Mutating a nanobody against UPF0235 protein DD637_06395

The target is UPF0235 protein DD637_06395, from the PVC group.

Target sequence: MADWLAETPEGVVVAVKARPRSSRAGLDGFFDGAVKVRVRCAPVDGKANKELVETLADAFGLPKSAVVFVSGETSKTKRLLLRGVSAARVRSVVGC

Starting nanobody, numbered sequentially along the chain: QVQLVESGGGLVQAGGSLRLSCAASGSIVKFDAMGWYRQAPGKERELVAAITRRGFANYADSVKGRFTISRDNAKNTVYLQMNSLKPEDTAVYYCNFFNVDDDSDGLYVSMYWGKGTPVTVSS

Here is the predicted structure of the unmutated complex.
Amino acid sequence: MADWLAETPEGVVVAVKARPRSSRAGLDGFFDGAVKVRVRCAPVDGKANKELVETLADAFGLPKSAVVFVSGETSKTKRLLLRGVSAARVRSVVGC
Amino acid sequence: QVQLVESGGGLVQAGGSLRLSCAASGSIVKFDAMGWYRQAPGKERELVAAITRRGFANYADSVKGRFTISRDNAKNTVYLQMNSLKPEDTAVYYCNFFNVDDDSDGLYVSMYWGKGTPVTVSS
């Protein structure tokens, strides 16, 4: 099984690495065991994480409330639950 | 094993307040995330709020500004302060605790659910 993705009855937990200070927000592929995500905000606590939630929600077509931090909000690798999506949908969107 | 027990639900008039609590019983387990979900009759269970160990909180748009989630890590307890309650908030509220274990074999999630506490908001 992939070490970046875990299925649960509520959705899929994913490992994510953010790239702050980017010129655009969006998914930035998959690298080194995590989904890479660009955000525009500086890596100031809270602001980049809020934009990360919004960016993931937009990329998967989910409401913001369906993207939930589980752990790692101050770490390089973050874990978030994507509610209401299948593992197949997640792999398709990420391109992996 | 781990059991979650909710309390604090009940009947309240619109505009009123309730405080829900949920504790993990008889276990020394650290949890990555704690949260509250709700389910009204005939509807799917929806997230209300969730909070990480370090205090990063997510809220449903419908409750933002009215509900506040908090947690006490030493007691393995999560709280939901519900203010300015509306009839639309009527539901069974469930607490939910997560662990994400990341070892050499992969990413593992353990989820625990409470049995639910009913909240009724009358007009």

All structures and binding effects described here were predicted by computer, not measured in a laboratory.

The first variant combined D105G and Y108R in the nanobody's CDR3, where neither original residue touched the target consistently. Predicted affinity increased, and the variant became the parent for subsequent mutations. G105 only grazed target D3, and R108 made no lasting contact. Contacts do not explain the gain, though removing a negative charge near D3 may have helped.

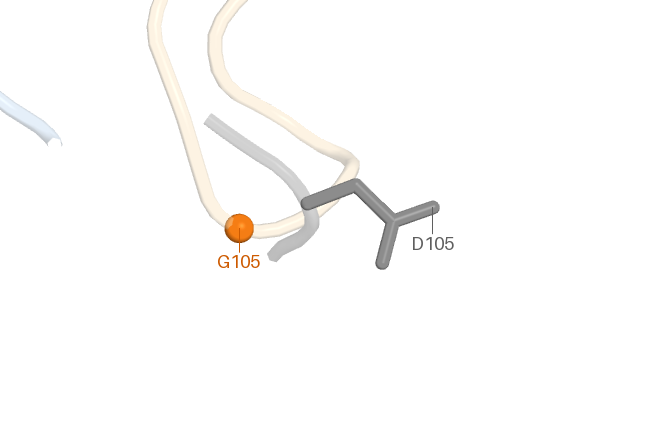
D105G, with no target residue near enough to draw; close-ups show old side chains in gray, new ones in orange and target residues in blue. Dashes in these pictures mark polar contacts in a single prediction; some don't hold up in repeat predictions, and the text doesn't count them.

Next came F98I and L107F, also in CDR3. F98 had rested against target V13 and V70, and L107 against target W4, L5, A6 and V13. The pair increased predicted affinity, and both were carried forward. I98 kept only V70, while F107 added R79 to leucine's partners. Contacts also shifted elsewhere, with framework L47 reaching target S65 and V68, so the nanobody may have settled differently on the target's strands.

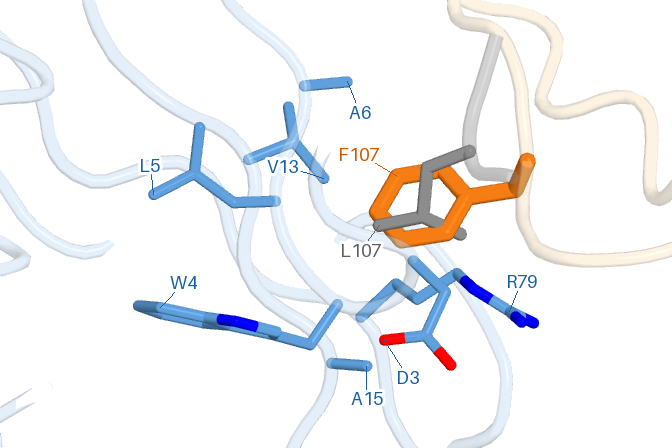
L107F beside target W4, L5, A6, V13 and R79.

T52V in CDR2 was paired with V109T in CDR3. T52 had lain against target F69 and hydrogen-bonded to target E73, while V109 had touched target A6, T8 and V13. Predicted affinity decreased sharply. V52 gained V70 but lost the hydrogen bond, T109 lost A6, and a salt bridge between framework R45 and target E10 disappeared. Valine and threonine have similar shapes, so misplaced polarity at either position was a plausible cause.

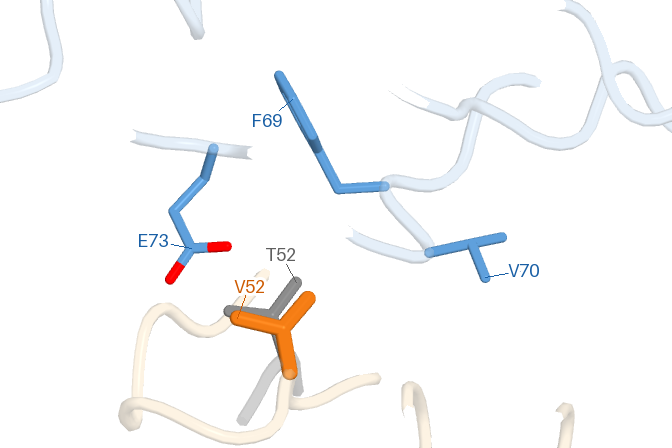
T52V with target F69, V70 and E73.

G106K and M111R added positive charges to CDR3, where G106 had brushed target D3 and M111 had leaned on target T8 and E10. A large decrease in predicted affinity followed. The complex could not be modelled reliably, leaving the cause unknown. Nearby acidic residues were evidently no guarantee that basic side chains would fit.

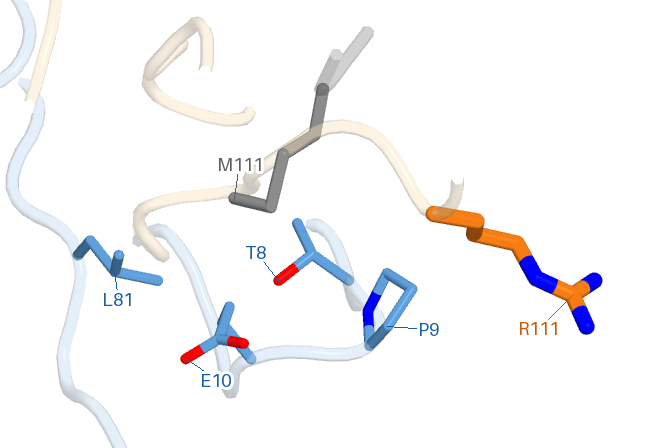
M111R, overlaid on the parent's pose, near target T8, E10 and L81.

Another variant joined D32Y in CDR1 with M111Q. D32 had sat against target V70 and S71, and M111 against target T8 and E10. Predicted affinity decreased steeply, again without a trustworthy binding arrangement. Tyrosine may have been too bulky, but its effect could not be separated from glutamine's.

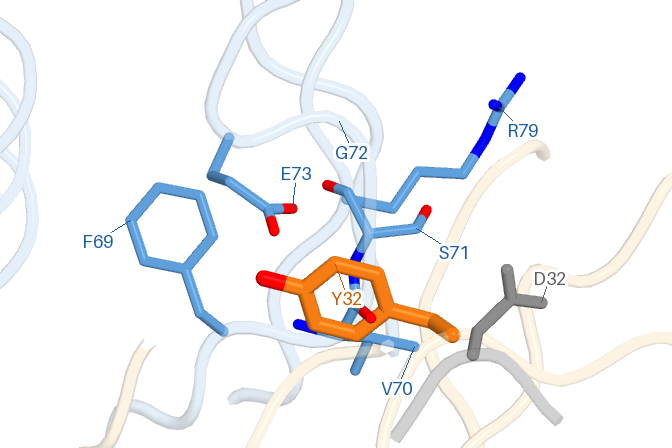
D32Y, overlaid on the parent's pose, near target V70, S71 and E73.

A33Y in CDR1 accompanied R54N in CDR2. A33 had touched target V70, and the backbone of R54 had hydrogen-bonded to target E73. Together they decreased predicted affinity. Y33 still met V70, but N54 only skimmed E73 and T74, and framework Y37 and R45 lost hold of target R83. A large ring in alanine's place may have nudged the partners apart.

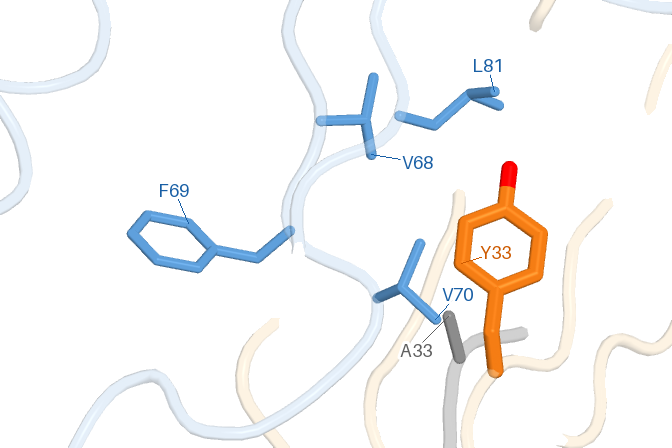
A33Y beside target V68, F69 and V70.

G105D restored the original aspartate, alongside F107Y. G105 had grazed target D3, while F107 had covered target W4, L5, A6, V13 and R79. Predicted affinity decreased. D105 found no stable partner, and Y107 traded V13 for D3. The hydroxyl may have suited this largely nonpolar patch poorly, or the returning charge may have been unfavorable.

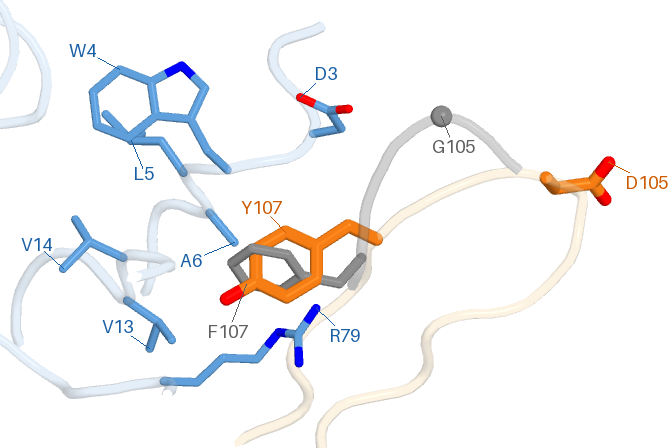
F107Y and G105D, with target D3, W4, L5, A6, V13 and R79.

T52I was tested with V100T in CDR3. T52 had touched target F69 and hydrogen-bonded to E73, whereas V100 had only light contact with target V70, S71 and R79. The decrease in predicted affinity was large. T100 formed a hydrogen bond to R79 and I52 reached V70, but nanobody positions 52 and 54 both lost their bonds to E73. The new contacts probably could not compensate.

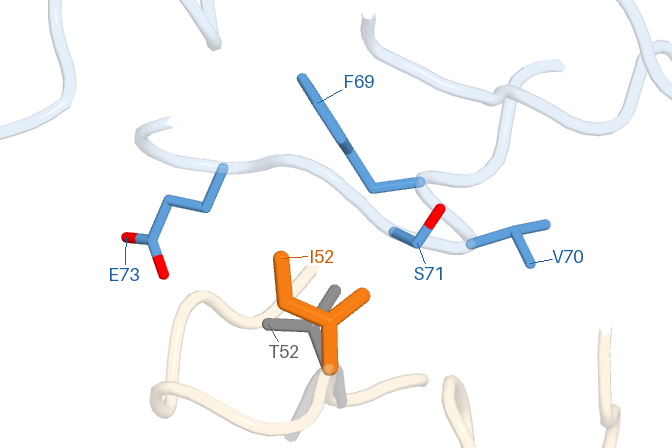
T52I against target F69, V70 and E73.

D102E and G106H altered CDR3, where D102 had formed a salt bridge with target R79 and G106 had lain just within reach of target D3. Predicted affinity was essentially unchanged, and the parent was kept. E102 preserved the bridge, suggesting that either acid could serve. H106 touched target M1 without evident benefit.

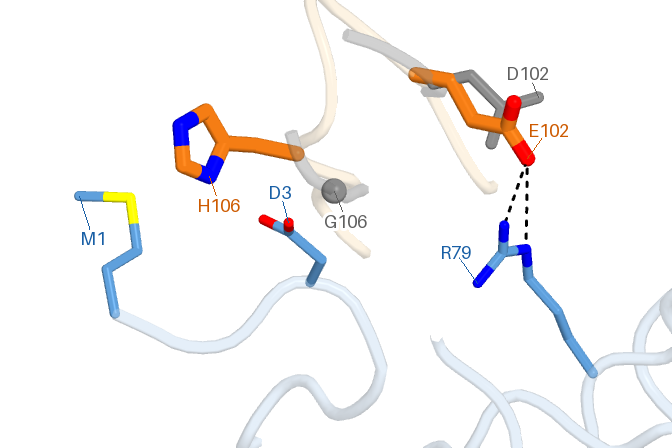
D102E and G106H with target M1, D3 and R79.

D32I alone replaced the aspartate lying against target V70 and S71. Predicted affinity decreased markedly. I32 retained V70 but not S71, while nanobody R54 lost its bond to target E73 and F107 lost target R79. Despite the neighboring valine, this site seemed to prefer a small polar residue, perhaps to keep the surrounding loops in place.

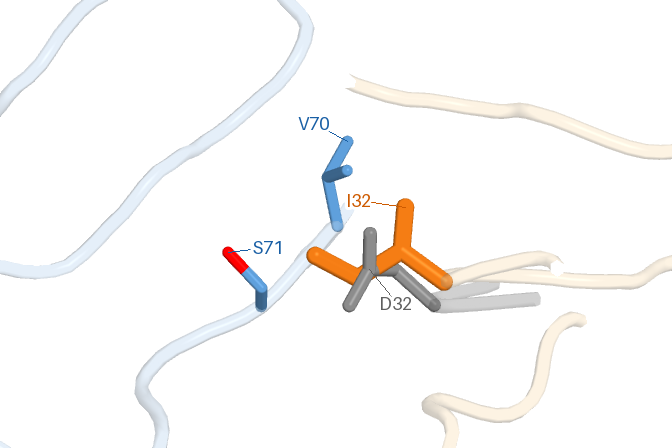
D32I next to target V70 and S71.

F56V shrank a CDR2 residue that had spanned target N49, F69 and E73. This decreased predicted affinity. V56 reached only E73, and the backbone bond from nanobody R54 to E73 vanished. Valine was probably too short to replace the ring against F69 and the helix carrying N49.

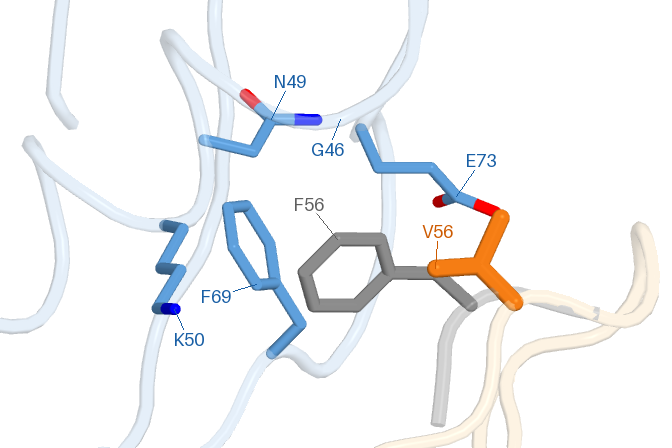
F56V near target N49, F69 and E73.

F56M, at that same contact with target N49, F69 and E73, was combined with V109D, whose valine had met target A6, T8 and V13. Predicted affinity decreased greatly, and no dependable model of the complex emerged. Losing the ring or pressing a charge against a largely nonpolar strand surface could each have been costly.

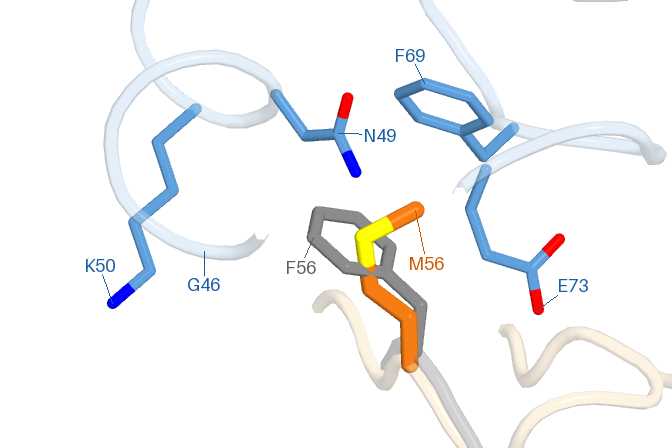
F56M, overlaid on the parent's pose, near target N49, F69 and E73.

V29F in CDR1 came with R54G. V29 had no regular target contact, and R54 had bonded to target E73 through its backbone. Predicted affinity held steady, so neither was adopted. F29 stayed clear of the target, and G54 kept the bond. The arginine side chain thus appeared dispensable, making A33Y the likelier culprit in the earlier pairing with R54N.

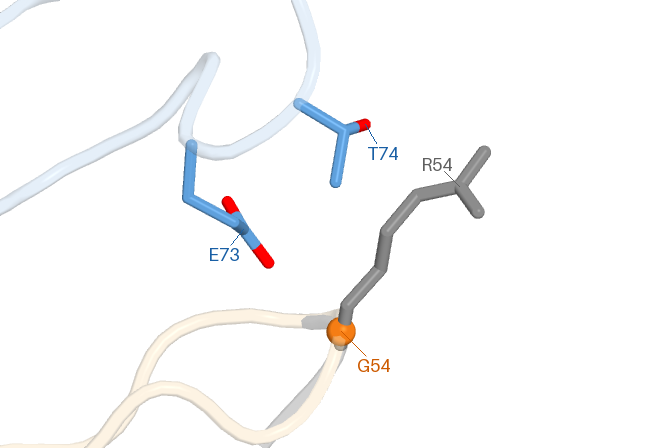
R54G beside target E73 and T74.

V29S and A33N changed CDR1, where V29 lay off the interface and A33 touched target V70. There was little change in predicted affinity, and the parent stayed. S29 made no consistent contact, while N33 kept V70 and hydrogen-bonded to the backbone of target F69. Asparagine apparently fitted, but its bond may only have repaid the cost of shedding water.

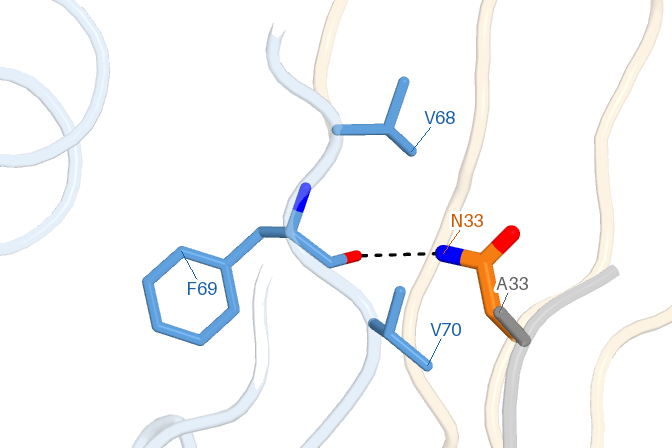
A33N with target V68, F69 and V70.

A50R lengthened a CDR2 residue that had just brushed target V68. Predicted affinity showed a large decrease. R50 lay against V68 and formed a salt bridge with target E10, but framework R45 lost both its own bridge to E10 and its backbone bond to target R83. The new arginine seems to have displaced existing interactions.

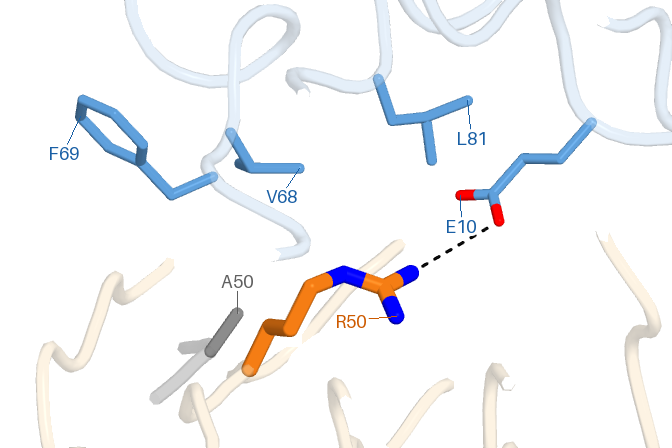
A50R among target E10, V68, F69 and L81.

F107L returned leucine to the position covering target W4, L5, A6, V13 and R79. Predicted affinity remained about the same, and the parent retained phenylalanine. L107 kept W4, L5 and R79 but lost A6 and V13. Either hydrophobic residue seemed adequate, which pointed to F98I as the main source of their earlier joint gain.

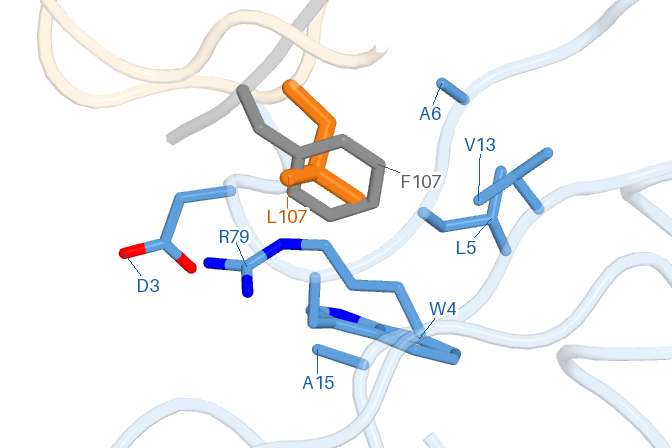
F107L with target W4, L5, A6, V13 and R79.

A50D and T52L were made together in CDR2. A50 had grazed target V68, and T52 had touched target F69 and hydrogen-bonded to E73. Predicted affinity decreased. D50 only skimmed V68 and F69, and L52 gained V70 but could not bond to E73. Every nonpolar replacement of T52 had lost that bond in a variant predicted to bind less well, implicating the hydroxyl, although none was tested alone.

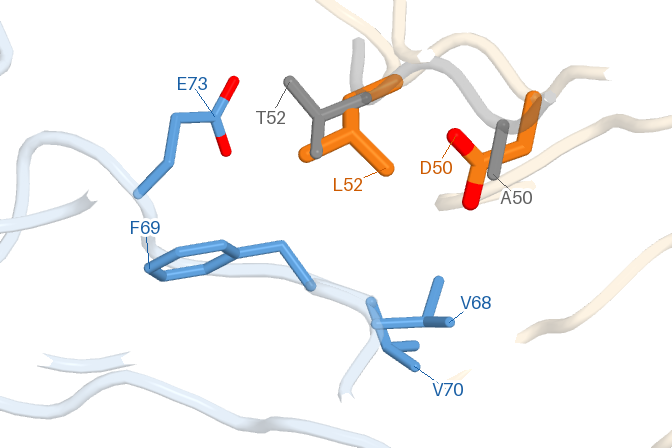
T52L and A50D beside target V68, F69, V70 and E73.

N58Q extended a CDR2 side chain that made only glancing contact with target V53, V67 and F69. Predicted affinity increased, and this variant became the parent. Q58 hydrogen-bonded to the backbone of both V67 and F69. The extra methylene probably let the amide reach the exposed edge of this target strand.

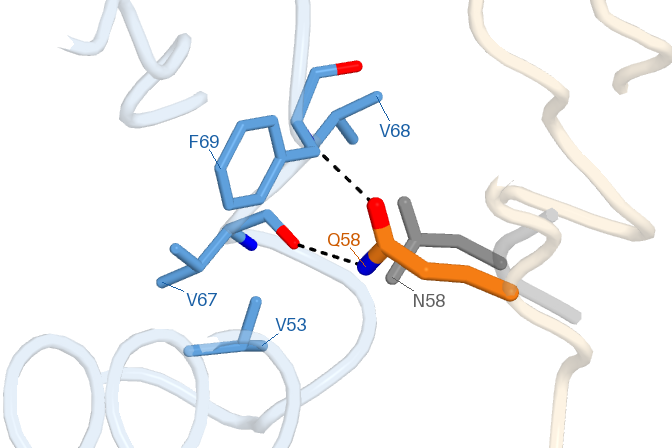
N58Q alongside target V53, V67, V68 and F69.

M111T shortened a CDR3 residue that touched target T8, E10 and L81 in the new parent. Predicted affinity barely moved, and methionine was kept. T111 contacted only T8, and framework R45 lost its backbone bond to target R83. Methionine's reach therefore seemed inessential, so its loss alone was unlikely to explain the results with M111R and M111Q.

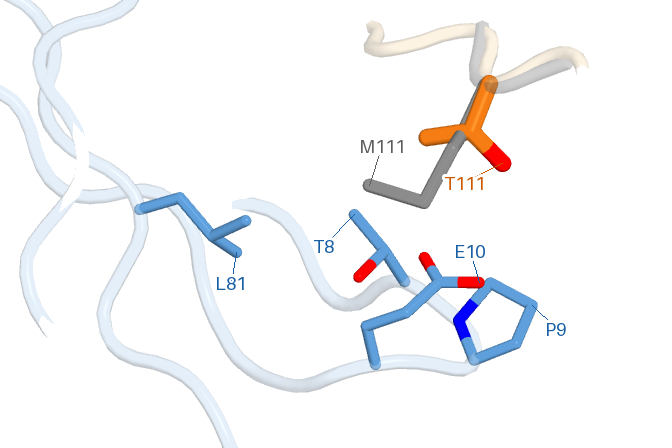
M111T near target T8, E10 and L81.

The best design overall carried N58Q, F98I, D105G, L107F and Y108R, and its predicted affinity was far higher than that of the starting nanobody.

Final sequence: QVQLVESGGGLVQAGGSLRLSCAASGSIVKFDAMGWYRQAPGKERELVAAITRRGFAQYADSVKGRFTISRDNAKNTVYLQMNSLKPEDTAVYYCNFINVDDDSGGFRVSMYWGKGTPVTVSS

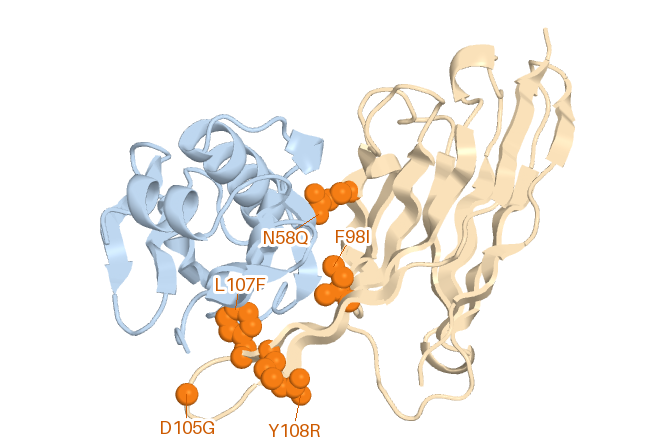
The final complex, with the target in pale blue, the nanobody in pale orange and the mutated side chains as orange spheres.

Along the target's V67 to E73 stretch, the predictions favor a mix of polar and nonpolar nanobody residues: glutamine at 58 to bond to the strand backbone, threonine at 52 to bond to E73, phenylalanine at 56 against F69 and N49, and aspartate at 32 and isoleucine at 98 beside V70. In CDR3 they favor a hydrophobic residue at 107 over target W4 and L5, valine at 109 near target T8 and V13, and an acid at 102 facing target R79. Glycine at 105 and arginine at 108 were favored as a pair. Framework R45 contributes bonds to target E10 and R83, while nanobody positions 29, 54 and 111 appear to allow some variation.

The predictions argue against isoleucine at 32, arginine at 50 and valine at 56. Less certainly, since these came in pairs, they disfavor nonpolar residues at 52, large rings at 32 or 33, tyrosine at 107, polar or charged residues at 109, and arginine or glutamine at 111. Above all, they favor new contacts that leave the existing bonds to target E73 and E10 intact.